# Fitting a minibinder to a helical face of TsaB

The site on TsaB, the dimerization subunit of the tRNA threonylcarbamoyltransferase complex from Candidatus Saccharibacteria, posed a problem of mixed chemistry. Its helices presented aliphatic side chains and a tryptophan among acids, amides and an arginine, so a binder had to cover nonpolar surface while accommodating polar neighbours. All structures and outcomes here were computed, and none was checked by experiment.

Target sequence: MKLYLDTSTPQTILRLDETEYRIDLGNQLAEKLLQVLHQKLQENHADWTDISEITFMAGPGSFTGLRIGAAIVNTLADQLDIPLFKSTGEQVPVILPDYGRPANITPPKK

Starting 68-residue minibinder: SEREYILRLMEEAFRENGLSVDDFRRDYPEYQPSLARIIRAVSSTPKEIEENVKLYVAVFKQFVAEYR

Modelled complex:
Amino acid sequence: MKLYLDTSTPQTILRLDETEYRIDLGNQLAEKLLQVLHQKLQENHADWTDISEITFMAGPGSFTGLRIGAAIVNTLADQLDIPLFKSTGEQVPVILPDYGRPANITPPKK
Amino acid sequence: SEREYILRLMEEAFRENGLSVDDFRRDYPEYQPSLARIIRAVSSTPKEIEENVKLYVAVFKQFVAEYR
């Protein structure tokens, strides 16, 4: 099952395979998104281990939303040991949020 | 080292979030080094390190609460 996440606006877009959810989490993104994601997995008769890859819209967009969304997908990809992609299709080891400026940090090697 | 600094900040953040540092080390021995590398990769400044430690520990707390 493919997970897509876009937290670049106050309305979070979450897609499990072809099923898209638009969720107004606002300032509760960090507190609630994982609970909502777990609920949507269960509604689709799936669990955490059924996620085969994650794609994240890394920006441009809301600084706070992108930072929190990146933390969530970086944690999920690391803990579930699954591939992580930018919305461009590029596979990355870690999402670096794109606030509209280049980051000056080299990604860590595995 | 910067990695050791991040690990110390993570332990403080665990306590602030009501997580047992000793239980966490016993149950998830590989997670702390992995998370510390991620935090270093996403942070440009010492201030960002401090902010990201708090964020990633809070996210991890929620993940553990939701994971079966």
């Amino acid at each position: 099952m493919k997970l897509y996440l876009d937290t670049s606006t106050p309305q979070t877009i979450l897609r499990l395979d072809e099923t898209e959810y638009r969720i107004d989490l606002g300032n509760q993104l960090a507190e609630k998104l994982l609970q909502v994601l777990h609920q949507k997995l269960q509604e689709n008769h799936a669990d955490w281990t059924d996620i085969s890859e994650i794609t994240f819209m890394a920006g441009p967009g809301s600084f706070t939303g992108l930072r929190i969304g990146a933390a969530i997908v970086n944690t999920l990809a690391d803990q579930l040991d699954i591939p992580l992609f930018k919305s461009t299709g590029e596979q990355v080891p870690v999402i670096l949020p794109d606030y509209g400026r280049p980051a000056n940090i080299t990604p860590p090697k595995k | 080292s910067e990695r050791e600094y991040i690990l110390r900040l993570m332990e403080e953040a665990f306590r602030e979030n009501g997580l047992s540092v000793d239980d966490f080390r016993r149950d998830y021995p590989e997670y702390q080094p992995s998370l510390a590398r991620i935090i270093r990769a996403v942070s440009s400044t010492p201030k960002e390190i401090e902010e990201n430690v708090k964020l990633y520990v809070a996210v991890f707390k929620q993940f553990v609460a939701e994971y079966r």

The binder met the site with helices 3 and 4. Each mutant was made from, and compared with, the best design so far, called the template.

## Helix 4 and the adjoining helix 3

E51Q/E66Q replaced two acids with amides. Binder E51 had grazed target R67, while E66 had lain against target L34, Q35 and W48 and hydrogen-bonded to H38 and W48. The predicted effect on binding was neutral. Q51 still grazed R67, and Q66 rested on L34, Q35 and H38 without the hydrogen bonds, suggesting that these had added little.

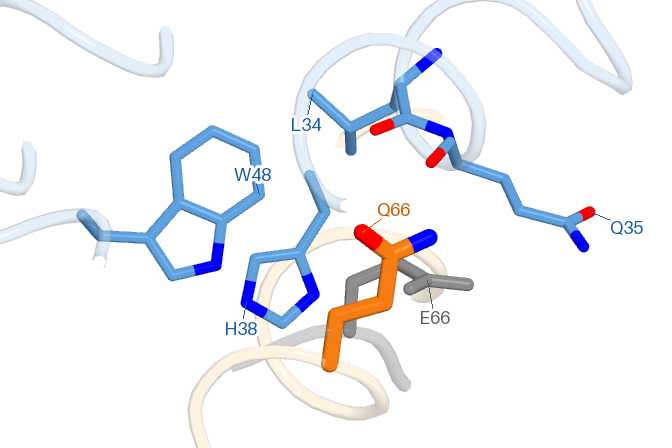
E66Q beside target L34, Q35, H38 and W48, with the old side chain gray, the new one orange and target residues blue. Here and below, any dashes link polar atoms that lie close in one sampled model; the text counts only contacts that most of the models share.

R37E/V42I/Y56Q changed binder R37, which had no lasting contact, V42, which touched target L96, and Y56, which met target A71 and hydrogen-bonded to N74. Against the template, it was predicted to bind more poorly. I42 kept L96 and Q56 kept A71, but Q56 bonded to target T75 instead, the binder shifted, and its E66 lost hold of W48. Losing the aromatic ring was one possible cause.

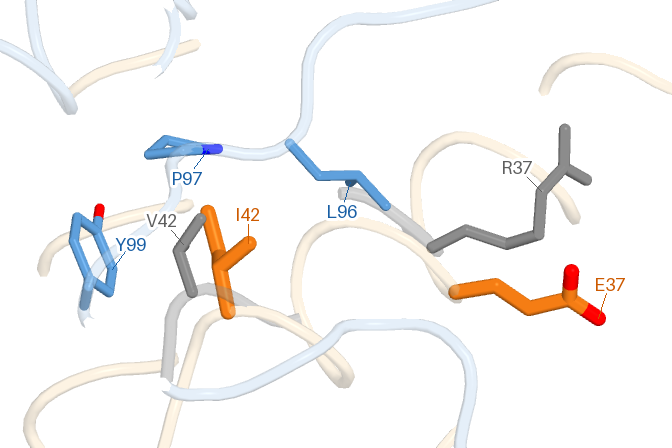
V42I and R37E with target L96, P97 and Y99, the old binder overlaid on the new pose.

V59Y/F63S altered the middle of helix 4, where V59 had sat on target A71, I72 and T75, and F63 on target W48, L76 and Q79. Predicted call: far worse. Y59 hydrogen-bonded to the backbone of target A30 and S63 to Q79, but binder V42, L55 and E66 each lost packing. The new bonds apparently could not repay the disrupted nonpolar fit.

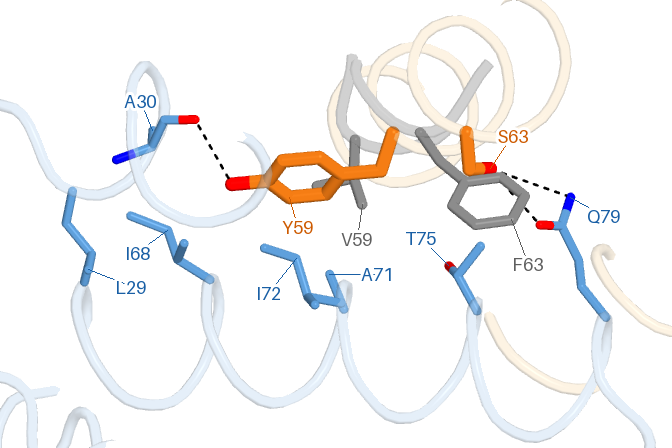
V59Y and F63S with target A30, I68, A71, I72 and Q79.

V42A/Y56L shortened the binder's contact with target L96 and removed the phenol that met target A71 and N74. The computed effect on binding was strongly unfavorable. The mutant could not be placed reliably, so its contacts were unknown, though a leucine side chain could not have kept the N74 hydrogen bond.

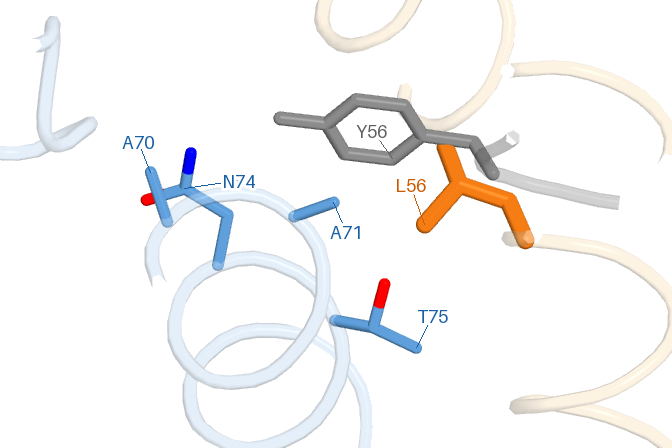
Y56L with target A70, A71, N74 and T75.

E51W/L55Q/Y56K changed binder E51, at the fringe of target R67, L55, which covered target R67, I68 and A71, and Y56, the partner of A71 and N74. It was predicted to be a far poorer binder than the template. No dependable binding mode emerged, plausibly because polar side chains at 55 and 56 suited this nonpolar patch badly.

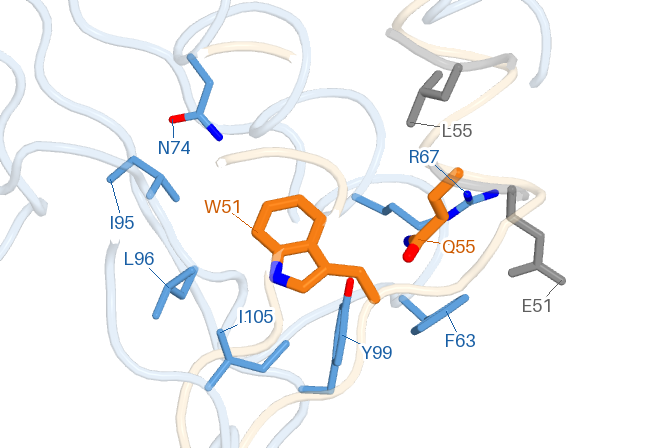
L55Q and E51W overlaid on the template's pose, with target residues including R67, N74 and Y99.

R40L/S44A replaced residues in binder helix 3 and the following loop, neither in regular contact with the target. Predicted call: about the same. The new side chains also stayed free of the target, which probably explained the indifference.

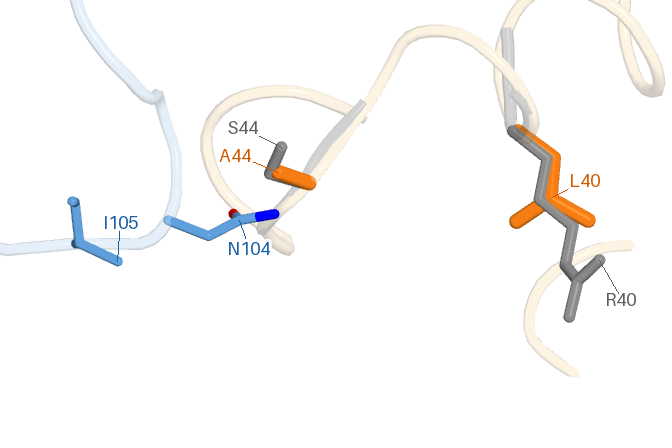
S44A and R40L with target N104 and I105.

## The binder's C-terminus and the flanks of the site

E66L/Y67T/R68Q rewrote the binder's tail. E66 had engaged target L34, Q35, H38 and W48, Y67 had leaned on W48, and R68 had no stable partner. The predicted effect on binding was favorable, and this mutant became the template. L66 lay against L34, H38 and W48, T67 only brushed W48, and Q68 stayed free. Leucine likely suited this largely nonpolar patch better than an acid, although it was not tested alone.

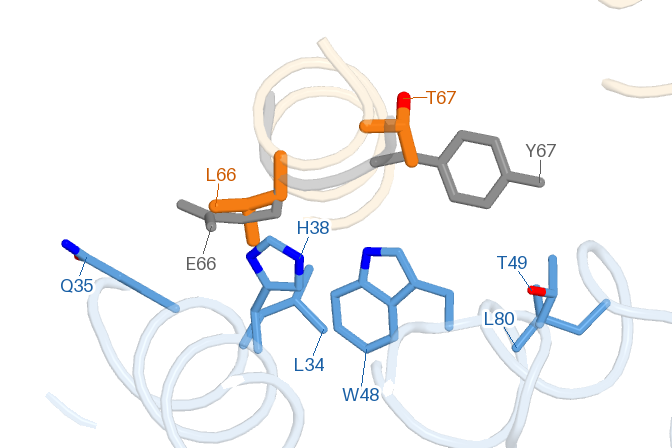
E66L and Y67T with target L34, Q35, H38 and W48.

L66M exchanged that leucine, seated on target L34, H38 and W48, for a more flexible chain. Against the template, binding was predicted to be essentially unchanged. M66 traded W48 for target Q35, suggesting that either hydrophobic shape could serve.

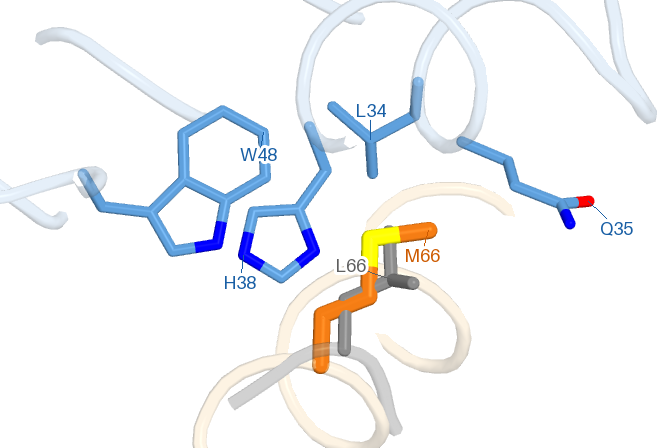
L66M with target L34, Q35, H38 and W48.

I38N/N52W changed binder I38, which rested on target N74, D78 and V94, and N52, which in this template hydrogen-bonded to target R67. Predicted call: worse. N38 only skimmed its old partners, while W52 spread over target R67, A71 and P97. The added surface seemingly did not offset the looser packing at 38, the lost hydrogen bond, or both.

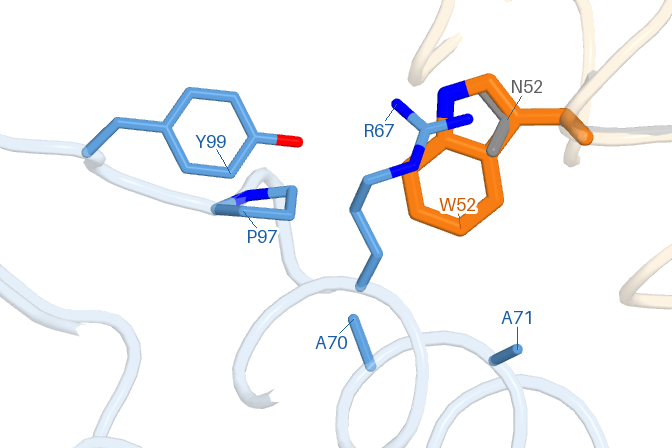
N52W with target R67, A71 and P97.

F63N put a small amide where the binder's ring had met target W48, L76 and Q79. Its computed effect on binding was unfavorable. N63 hydrogen-bonded to Q79 but no longer reached W48 or L76, implying that covering those hydrophobic residues mattered more than the polar bond.

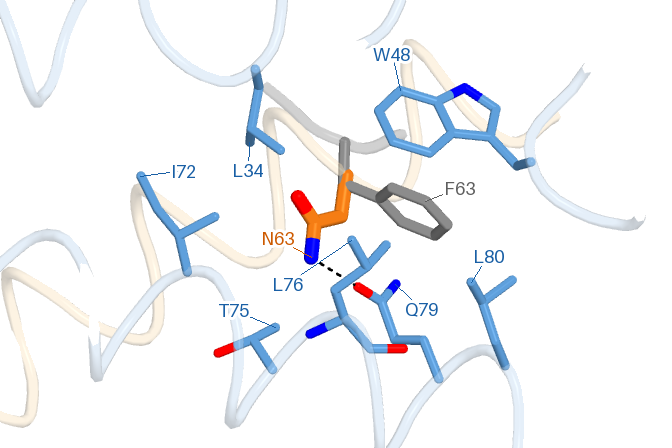
F63N with target W48, L76, Q79 and L80.

## The supporting scaffold and the central contact face

M10I/F14L altered helix 1 of the binder, where neither residue had a persistent target contact. It was predicted to bind better than the template, and both replacements were carried forward. Neither new residue engaged the target, but packing on target N74 passed from binder I38 to Y56. The contacts did not explain the gain, which may have come from repacking within the binder.

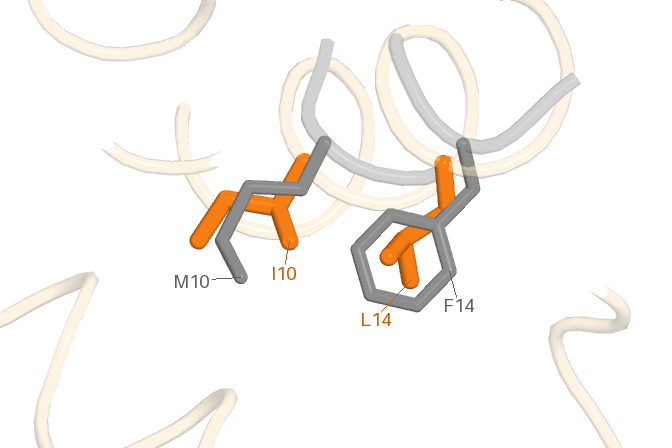
M10I and F14L, with no target residue near enough to draw.

V59G/Q62T removed the binder side chain lying on target A71, I72 and T75 and shortened Q62, by now hydrogen-bonded to the backbone of target A30. Predicted call: worse. G59 merely grazed target L34, and T62 leaned on L34 without the bond. Glycine probably left a gap and may have loosened the helix, though the two effects were not separable from that of T62.

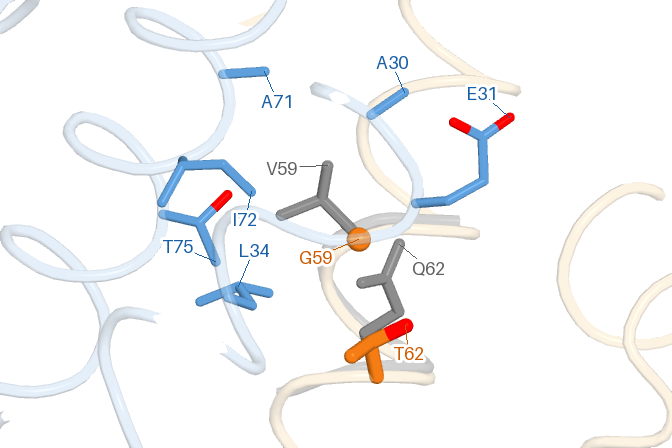
V59G and Q62T with target A30, L34, A71, I72 and T75.

S43W placed a large ring at a binder loop position with no settled target contact. The predicted effect on binding was unfavorable. W43 found no partner either, and the backbone hydrogen bond between binder E51 and target R67 disappeared. The contacts offered no clear cause.

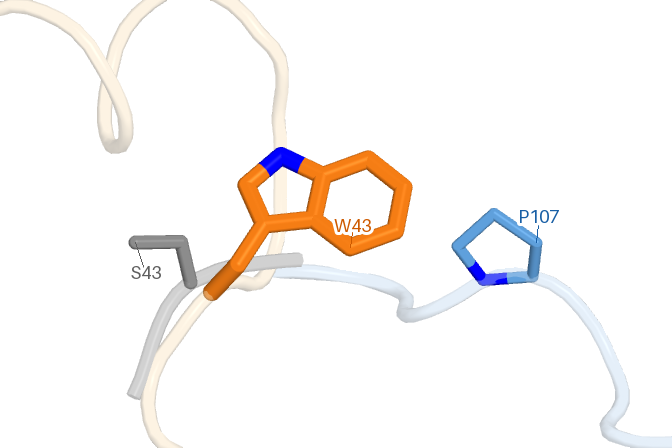
S43W with target P107.

R40Q/S44F/Q62F changed two unengaged binder residues and the glutamine bonded to the backbone of target A30. Against the template, poorer binding was predicted. Q40 and F44 stayed unengaged, F62 lay on target A30 and E31, and binder N52 lost its bond to target R67. Trading hydrogen bonds for a ring beside an acid may have been the cost.

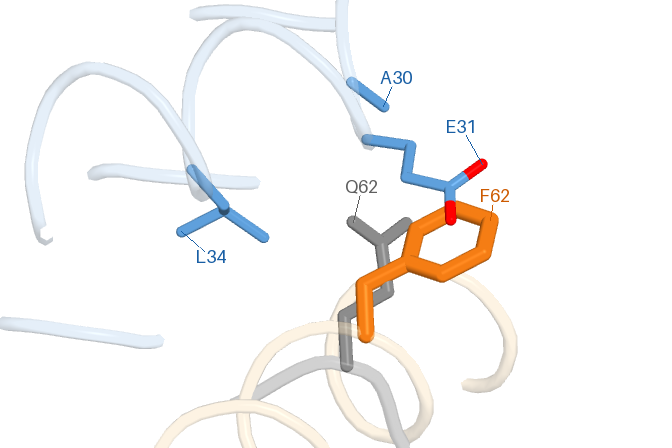
Q62F with target A30, E31 and L34.

I38H put an imidazole where the binder's isoleucine had touched target D78 and V94. Predicted call: no real difference. H38 kept both partners, although some contacts elsewhere lapsed, including binder V42 on target L96. Histidine perhaps retained bulk that asparagine had lacked.

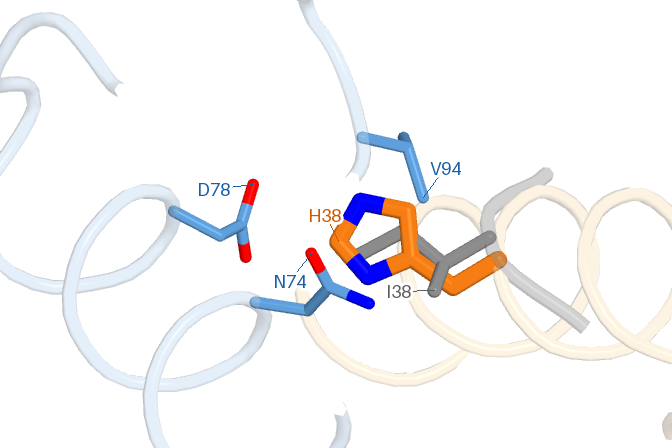
I38H with target N74, D78 and V94.

V59W greatly enlarged the binder residue seated on target A71, I72 and T75. The computed effect on binding was strongly unfavorable. W59 kept I72 but reached toward target A30, L33 and L34, and binder E51 and N52 lost their bonds to target R67. The indole was probably too large for the valine's seat.

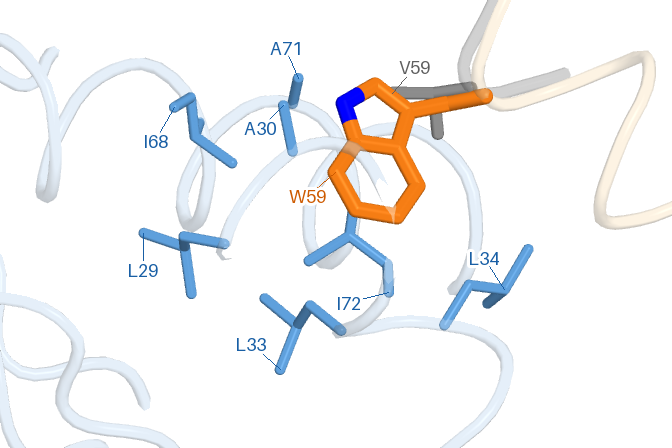
V59W with target A30, L33, L34, A71 and I72.

K61A trimmed a lysine on binder helix 4 that made no consistent target contact. It was predicted to give a better binder and joined the template. A61 made no contact either, leaving the gain unexplained, though alanine's preference for helices may have steadied this one.

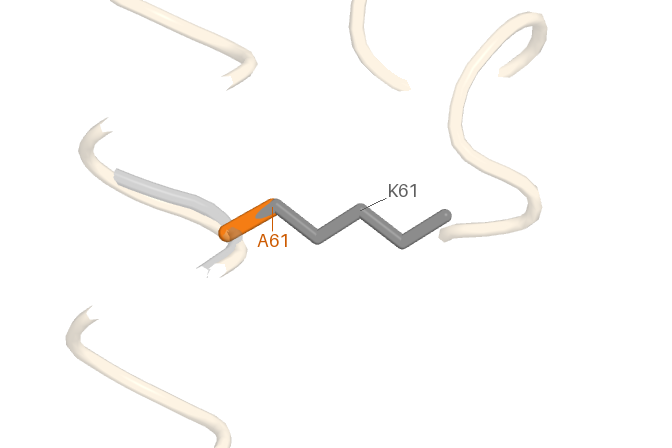
K61A, with no target residue near enough to draw.

A36V/F63W changed binder A36, which lay off the interface, and enlarged the ring facing target W48, L76 and Q79. Predicted call: better, and both replacements were kept. W63 held those partners, added target L80 and hydrogen-bonded to Q79. Binder Y31 gained packing on target D78 and Q79, and binder S34 bonded to D78, while binder V59 and F60 let go of target A71 and Q79, respectively. The indole plausibly combined nonpolar cover with a hydrogen-bond donor, although V36, still off the interface, could have contributed.

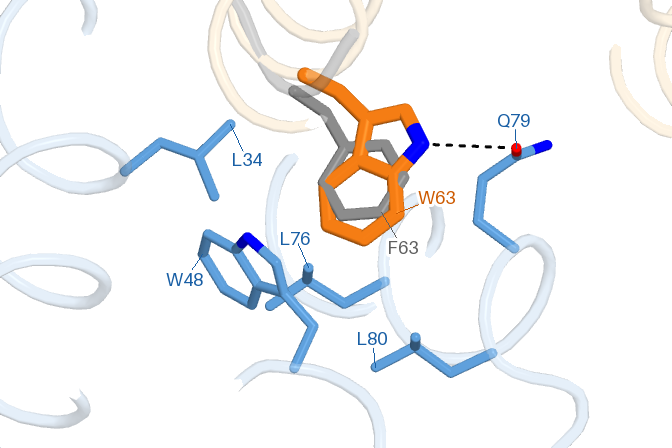
F63W with target W48, L76, Q79 and L80.

## The whole interface

The best design carried M10I/F14L/A36V/K61A/F63W/E66L/Y67T/R68Q. It was predicted to bind far better than the start, with a confidently modelled interface.

Final sequence: SEREYILRLIEEALRENGLSVDDFRRDYPEYQPSLVRIIRAVSSTPKEIEENVKLYVAVFAQWVALTQ

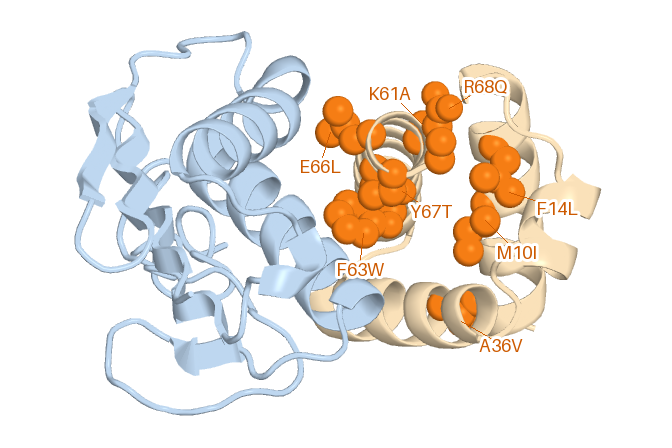
The final complex, with the target pale blue, the binder pale orange and side chains that differ from the start as orange spheres.

The predictions favored a hydrophobic stripe along binder helix 4, sized to each part of the target. It comprised leucine at 55 over target R67, I68 and A71, tyrosine at 56 for A71 and N74, compact valine at 59 on I72 and T75, a large aromatic at 63 against W48 and L76, and leucine or methionine at 66 beside L34 and H38. At the edges, binder Q62 and S34 supplied hydrogen bonds, Y31 added packing, and position 38 accepted isoleucine or histidine against target V94. Some replacements away from the interface also improved predicted binding.

The predictions disfavored bulky rings at binder position 59, small polar residues at 63 and tryptophan at 43. Mutants that put glycine at 59 or replaced L55, Y56 or Q62 also fared worse, though always in combination with other replacements.